# Mutations at the interface of a nanobody with a HicB family antitoxin

The target was a bacterial HicB family antitoxin from a type II toxin-antitoxin system, possibly a single domain of the full protein.

Target sequence: MEGMTYKGFTVRIAVDERDDLFVGRILGLQQIVSFEAKRLEELMPAFQSAIDDYLSDFEACRGLPIP

The binder was a nanobody (VHH) of 126 residues.

Starting sequence: QVQLVESGGGPVEAGGSLRLSCAASGRTSSINSFAWFRQAPGKEREFLSVLRWMSGRTSIADSVKGRFTMSRDPAKITVYLQMNGLKPEDTAVYYCAALNIYLGGKILKPRHFDDWGQGTQVTVSS

Backbone model:
């Protein structure tokens, strides 16, 4: 159960042991939207940044909404 | 599958400019992002730029910011790398890559990409 929420989105966090980093996947989207962070304290900023970037790209994509 | 073909490389004098092209064909509807990387002899592939296909938004590595610009032509499913102020240390094989998911971040790694071109050589003489 993830405690991180931003703009109505939640996330699933996993550890990528090969590259020694955290990998987040944003839940509730049909498109796969992910982000990475090396340190635990970087998770929330990376999550927020990924959401903000994704929403900005969605707004810029005229005529074809993505999820 | 997706095929990526780079072109536009070649010899160029220091201070010169080149525009590289990467044309995509095949199952291109799944492509979310394109990127440019380069690899100098004996070195790892270095990230240069990523373009989010649907929006056209780009991010570029600090090492080349101000000199390199990434762009696209949606009608041709083609991305470009405009390289200005070229230096001998820019000599490398330049690769185009494509990624089928939205992976957040301004800098991405080679392991993230699903499809790669064969590369085009850029040689900058002093």
């Amino acid at each position: 159960m993830e405690g991180m929420t931003y703009k109505g989105f939640t996330v699933r966090i996993a550890v990528d042991e090969r590259d020694d980093l955290f990998v987040g996947r944003i839940l509730g989207l049909q498109q796969i939207v992910s982000f990475e962070a090396k340190r635990l304290e970087e998770l929330m900023p990376a999550f927020q940044s990924a959401i903000d970037d994704y929403l900005s790209d969605f707004e810029a994509c005229r005529g074809l909404p993505i999820p | 599958q997706v095929q990526l073909v780079e072109s536009g490389g070649g010899p160029v004098e220091a201070g010169g400019s080149l525009r590289l092209s990467c044309a995509a064909s095949g199952r291109t509807s799944s492509i979310n992002s394109f990127a440019w990387f380069r690899q100098a002899p004996g070195k790892e592939r270095e990230f240069l730029s990523v373009l989010r296909w649907m929006s056209g938004r780009t991010s570029i590595a600090d090492s080349v910011k101000g000199r390199f610009t990434m762009s696209r032509d949606p009608a041709k499913i083609t991305v470009y790398l405009q390289m200005n102020g070229l230096k001998p240390e820019d000599t490398a094989v330049y690769y185009c890559a494509a990624l089928n998911i939205y992976l957040g971040g301004k800098i991405l790694k080679p392991r993230h990409f699903d499809d790669w071109g064969q590369g085009t050589q850029v040689t900058v003489s002093s």

The site on the target comprised strand residues L21 and V33 to E36, loop residues D19, Q31 and I32, and a helical surface running from A50 to C61. Numbering is sequential along each chain and follows no antibody scheme. All structures were computer models, and all effects on binding were predicted from those modelled interfaces, not measured. Mutations are always in the binder, and each step was made on the best design so far and compared with it.

## Step 1: R52K/Y102R

Binder R52, in CDR2, only grazed target D57. Y102, in CDR3, made backbone hydrogen bonds with target I32 and S34, packed against V33, Y54 and D57, and hydrogen-bonded to D57. With R52K/Y102R, predicted affinity fell. The complex could not be modelled reliably. Replacing a ring with a flexible, charged chain may have spoiled the packing, although R52K could have contributed.

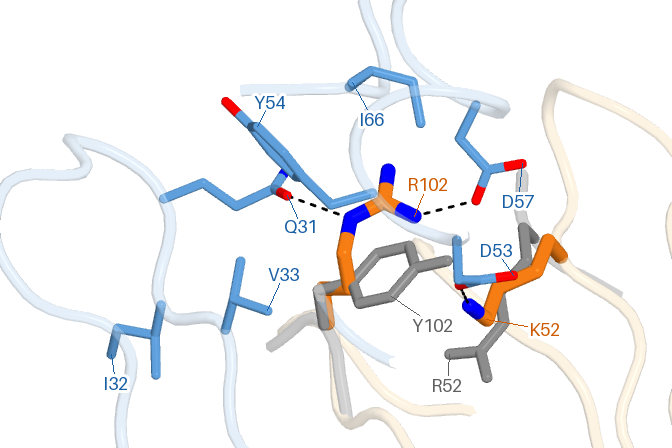
R52K/Y102R near target I32, V33, Y54 and D57, with old side chains in gray, new ones in orange and target residues in blue. Each close-up shows one of several predicted models, with close polar atoms joined by dashes; some don't hold up in repeat predictions, and the text doesn't count them.

## Step 2: S55A/R111H

Binder S55, in CDR2, touched and hydrogen-bonded to target D57, while R111, in CDR3, formed salt bridges with target D19 and E36. Between S55A/R111H and the starting design, predicted binding favored the starting design. No dependable pose emerged. Alanine lacks the hydroxyl and histidine is shorter than arginine and mostly neutral, so either change could have cost a bond to an acidic residue.

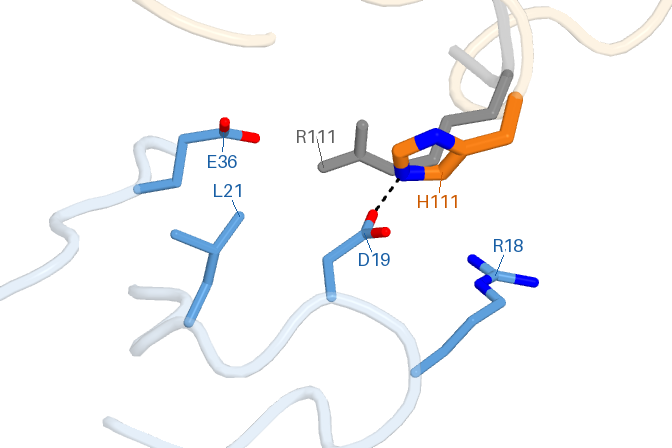
R111H with target R18, D19, L21 and E36.

## Step 3: L103V

Binder L103, in CDR3, lay against target strand residues S34 and F35. L103V weakened predicted binding. The binder's placement became uncertain. Valine is also hydrophobic, but it is shorter and branches nearer the backbone, so it may not have reached the same surface.

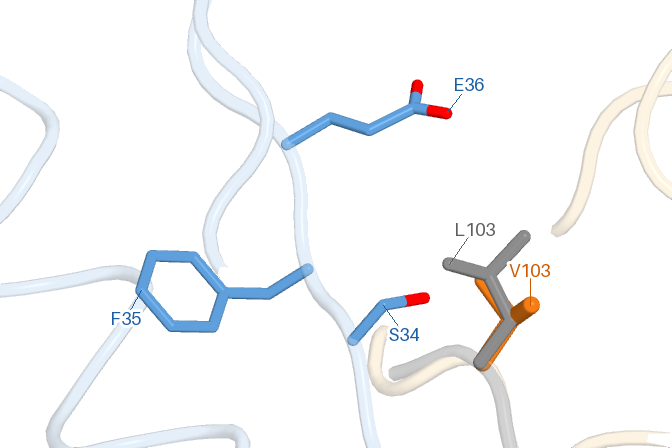
L103V with target S34, F35 and E36.

## Step 4: R57N/R111V

Binder R57, in CDR2, formed a salt bridge with target D57, and R111 paired with target D19 and E36. R57N/R111V probably left the binder holding the target less tightly, according to the prediction. The models gave no trustworthy arrangement. Two positive charges facing acidic residues were removed together, a plausible cause that could not be assigned to either position.

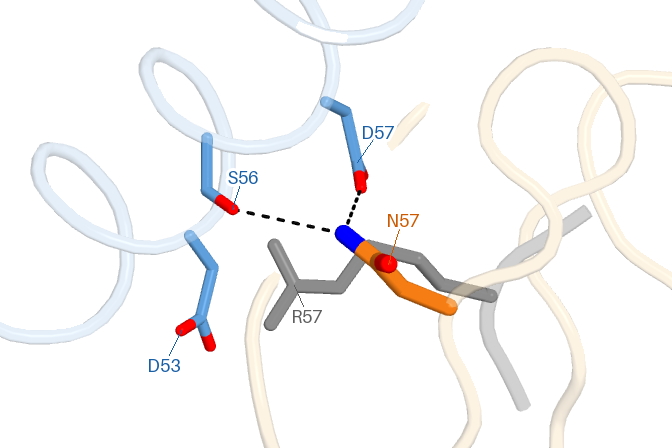
R57N with target D53, S56 and D57.

## Step 5: L103N

Binder L103, which rested on target S34 and F35, was next replaced by a polar residue of similar size. Under L103N, modelled affinity dropped. No reliable pose was found. Together with L103V, this suggested that the position needed both the reach and the nonpolar character of leucine.

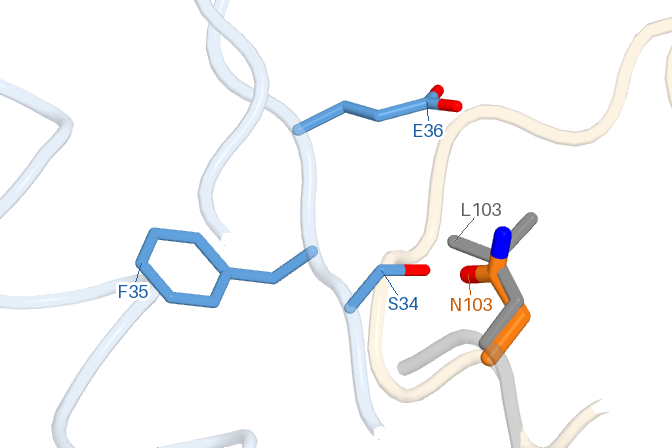
L103N beside target S34, F35 and E36.

## Step 6: Y102F

The ring of binder Y102 sat against target V33, Y54 and D57, and the residue hydrogen-bonded to D57. Y102F, which removed the hydroxyl, had a large advantage over the starting design in predicted binding and became the best design so far.

F102 kept the backbone bonds to target I32 and S34 and the ring contacts, and it also packed against D53. The hydrogen bond to target D57 disappeared, as did the salt bridge from binder R57. The ring may have seated better without its hydroxyl in this background, though the contacts hardly explained so large a gain.

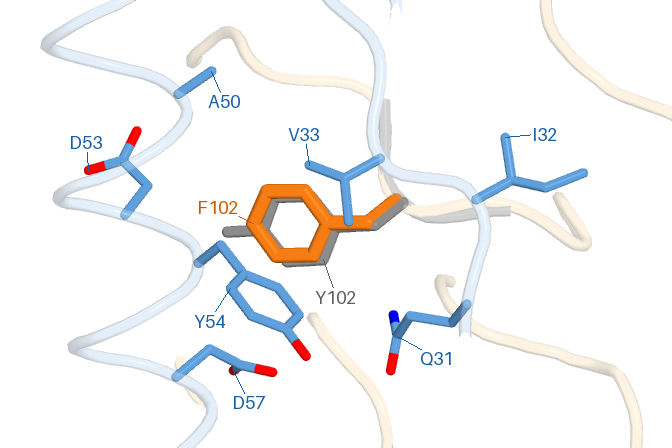
Y102F among target I32, V33, D53, Y54 and D57.

## Step 7: S33A

Binder S33, in CDR1, had no persistent contact with the target. S33A greatly weakened predicted binding. A33 made no steady contact either, and binder R57 gained a salt bridge with target D53. The contacts did not explain the loss; the serine may have helped to support the binding loops.

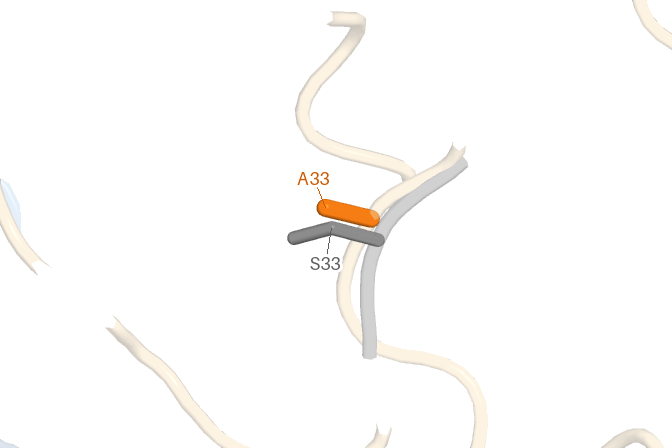
S33A, with no target residue close enough to be drawn.

## Step 8: F102Y/I107L

Binder F102 packed against target V33, D53, Y54 and D57, whereas I107, also in CDR3, made no lasting target contact. F102Y/I107L was predicted to leave the binder attached far less tightly. Its pose was unresolved. Restoring tyrosine undid the mutation of step 6 and could alone have accounted for the decline, so the effect of I107L remained unclear.

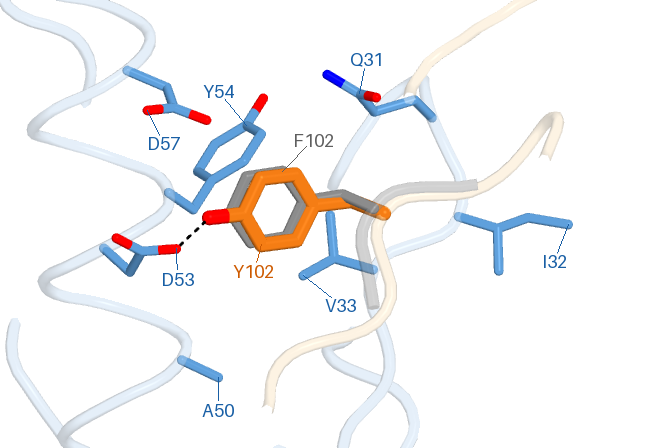
F102Y with target I32, V33, D53, Y54 and D57.

## Step 9: F102Y/L108S

Binder F102 occupied the same surface between the target's strand and helix, and L108, in CDR3, did not steadily touch the target. With F102Y/L108S, predicted affinity rose, and this variant became the best design so far.

Y102 kept its backbone bonds and hydrogen-bonded to target D57 and the backbone of D53, while S108 made no steady contact. Binder N32 gained a hydrogen bond to target Q31, and binder M54 gained packing against target Y54 and F58. Binder R111 lost its salt bridge to target D19, and binder R52 and H112 lost packing against target D57 and E36, respectively.

Because tyrosine was the original residue, this design differed from the start only by L108S. The serine presumably acted indirectly, perhaps by letting CDR3 settle differently and bringing the other loops closer to the target.

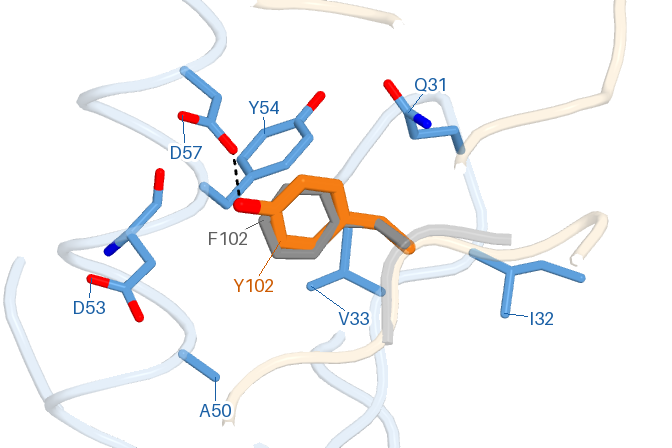
F102Y near target Q31, I32, V33, D53, Y54 and D57.

## Step 10: Y102H

Binder Y102 now combined ring packing with hydrogen bonds to target D53 and D57. In predicted binding, the best design so far held a large advantage over Y102H.

H102 preserved the backbone bonds and packed against target V33, D53, Y54 and D57, but lost both hydrogen bonds to the helix. Binder N32 no longer bonded to target Q31, binder M54 left target Y54 and F58, and binder R57 gained packing on target S56. Since phenylalanine had fared well without those helix bonds, histidine's smaller, more polar ring was the likelier cause.

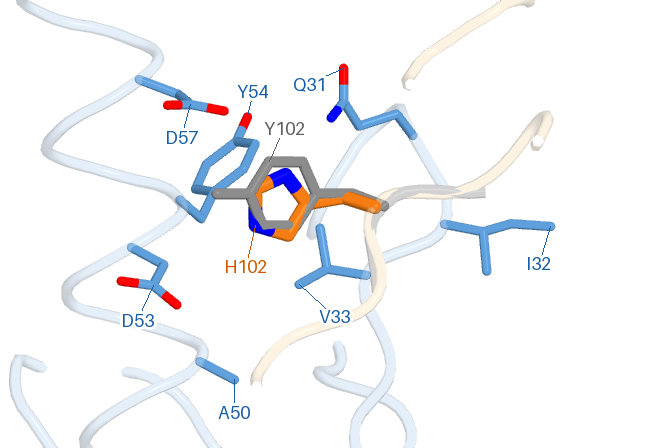
Y102H with target V33, D53, Y54 and D57.

## Step 11: Y102R/R111K

Binder Y102 linked the target's strand and helix, and R111 touched target D19 and formed a salt bridge with E36. Y102R/R111K sharply weakened modelled binding. The complex could not be placed with confidence. The result agreed with a need for a ring at position 102, although lysine, despite keeping the charge, might also have been a poor substitute at 111.

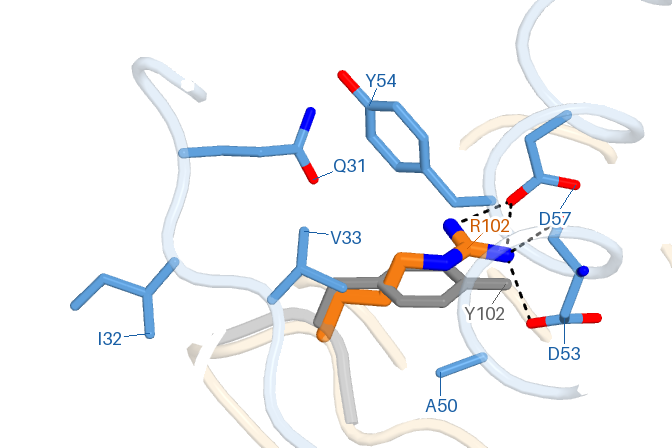
Y102R with target I32, V33, Y54 and D57.

## Step 12: I101S/R111W

Binder I101, in CDR3, packed against target I32, and R111 contacted target D19 and E36. I101S/R111W was expected to leave the binder holding on far more loosely. S101 only brushed target I32, and W111 found no stable partner. A hydrophobic contact and a salt bridge were lost together, and either could have driven the decline.

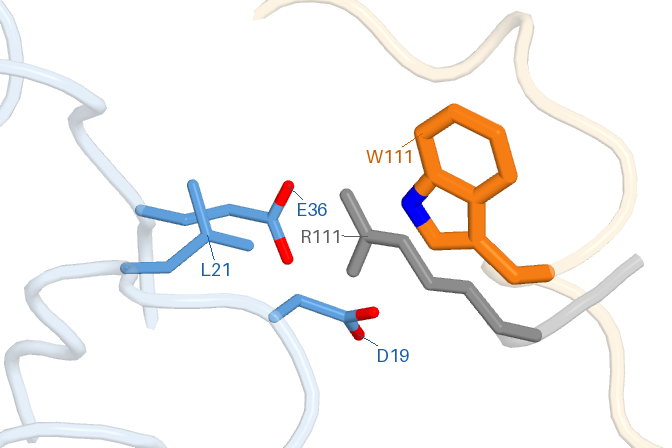
R111W with target D19, L21 and E36.

## Step 13: G105L

Binder G105, in CDR3, made only marginal contact with target D53. With G105L, predicted affinity fell steeply. No convincing pose was obtained. Leucine may have crowded the target helix, or the loop may have required a backbone conformation that only glycine adopts readily.

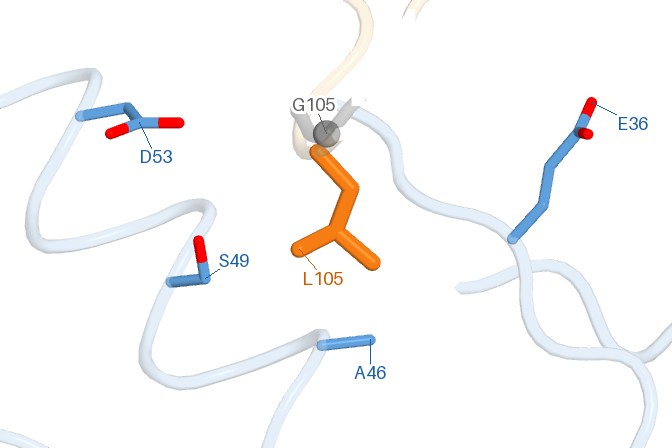
G105L with target E36, A46, S49 and D53.

## Step 14: R57T

Binder R57 hydrogen-bonded to target S56 and formed a salt bridge with target D57. R57T and the best design so far were roughly tied in predicted binding, and the mutation was not carried forward. T57 had no steady contact, and binder S55 lost its hydrogen bond to target D57. These polar links thus appeared dispensable here, hinting that R111V had mattered more than R57N in step 4.

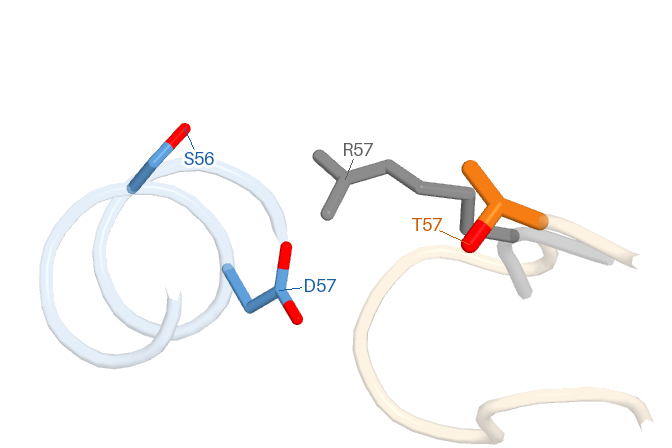
R57T with target S56 and D57.

## Step 15: S55D

Binder S55 lay against target D57 and hydrogen-bonded to it. S55D weakened predicted binding. D55 made no persistent contact, and binder R52 engaged target D53 through packing, a salt bridge and a hydrogen bond to its backbone. The contacts of binder N32 with target Q31 and of binder M54 with target Y54 and F58 were lost. Repulsion from the acidic helix probably displaced CDR2, as step 14 had tolerated the loss of the serine's hydrogen bond.

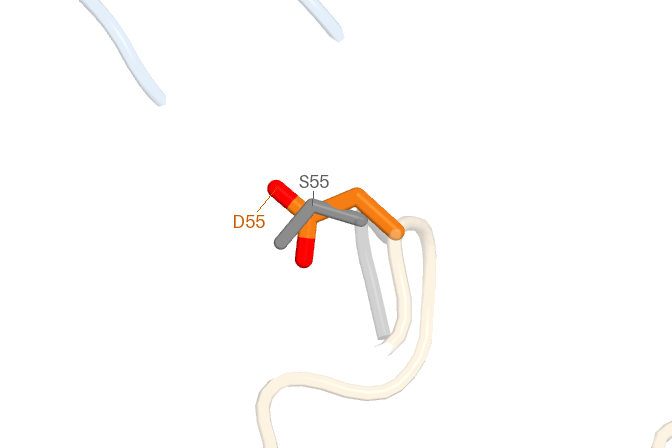
S55D, with the old binder laid onto the new pose and no target residue close enough to be drawn.

## Step 16: M54S/K106P

Binder M54, in CDR2, packed against target Y54, D57, F58 and C61, while K106, in CDR3, had no steady target contact. M54S/K106P probably left the binder less tightly bound in the models. S54 touched only target F58, and P106 had no lasting contact. Lost packing was a likely cause, although proline could also have distorted CDR3.

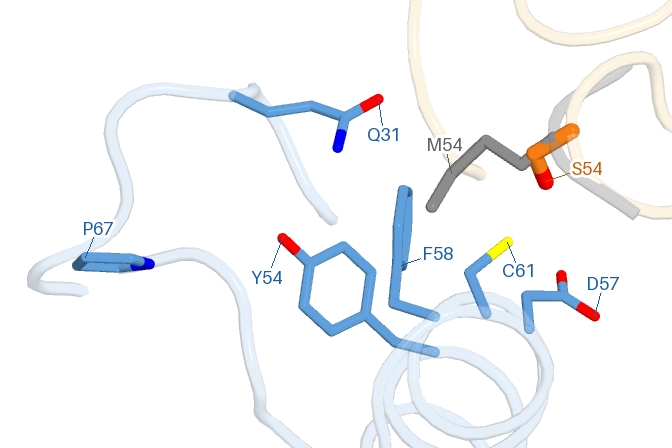
M54S with target Y54, D57, F58 and C61.

## The final design

The best design overall came from step 9 and carried L108S as its only net mutation. It was predicted to bind far better than the starting design, with a confidently modelled interface.

Final sequence: QVQLVESGGGPVEAGGSLRLSCAASGRTSSINSFAWFRQAPGKEREFLSVLRWMSGRTSIADSVKGRFTMSRDPAKITVYLQMNGLKPEDTAVYYCAALNIYLGGKISKPRHFDDWGQGTQVTVSS

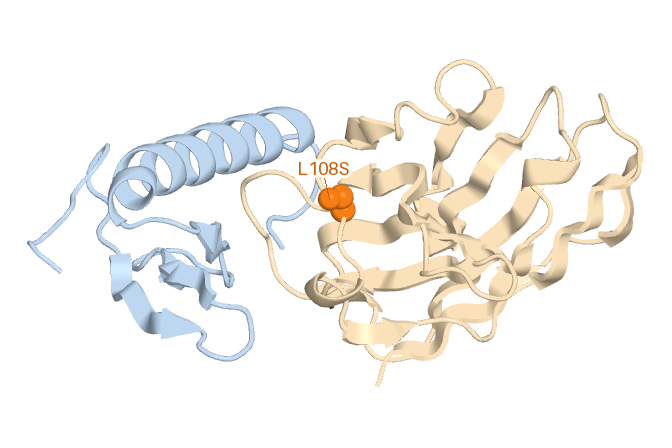
The final complex, with the target in pale blue, the binder in pale orange and the side chain that differs from the start as orange spheres.

## What this target wants from a binder

The predictions favored a CDR3 that paired with the target strand, through backbone bonds from binder positions 102 and 104 to target I32 and S34. Position 102 called for a six-membered aromatic ring against target V33 and Y54: phenylalanine did better alongside L108, while tyrosine with S108 did best. Leucine was preferred at 103, against target F35, and glycine at 105.

Around this core, the models supported hydrophobic side chains at binder 101 and 54, facing target I32 and the helix, and arginine at 111, facing target D19 and E36. These three positions were changed only in double mutants, so the evidence was less direct. Binder R57 appeared replaceable.

The predictions argued against histidine or arginine at binder 102, valine or asparagine at 103, bulk at 105 and a negative charge at 55 beside target D57. They also favored serine at binder 33 and 108, neither of which steadily touched the target, so residues behind the interface deserved as much care as those within it.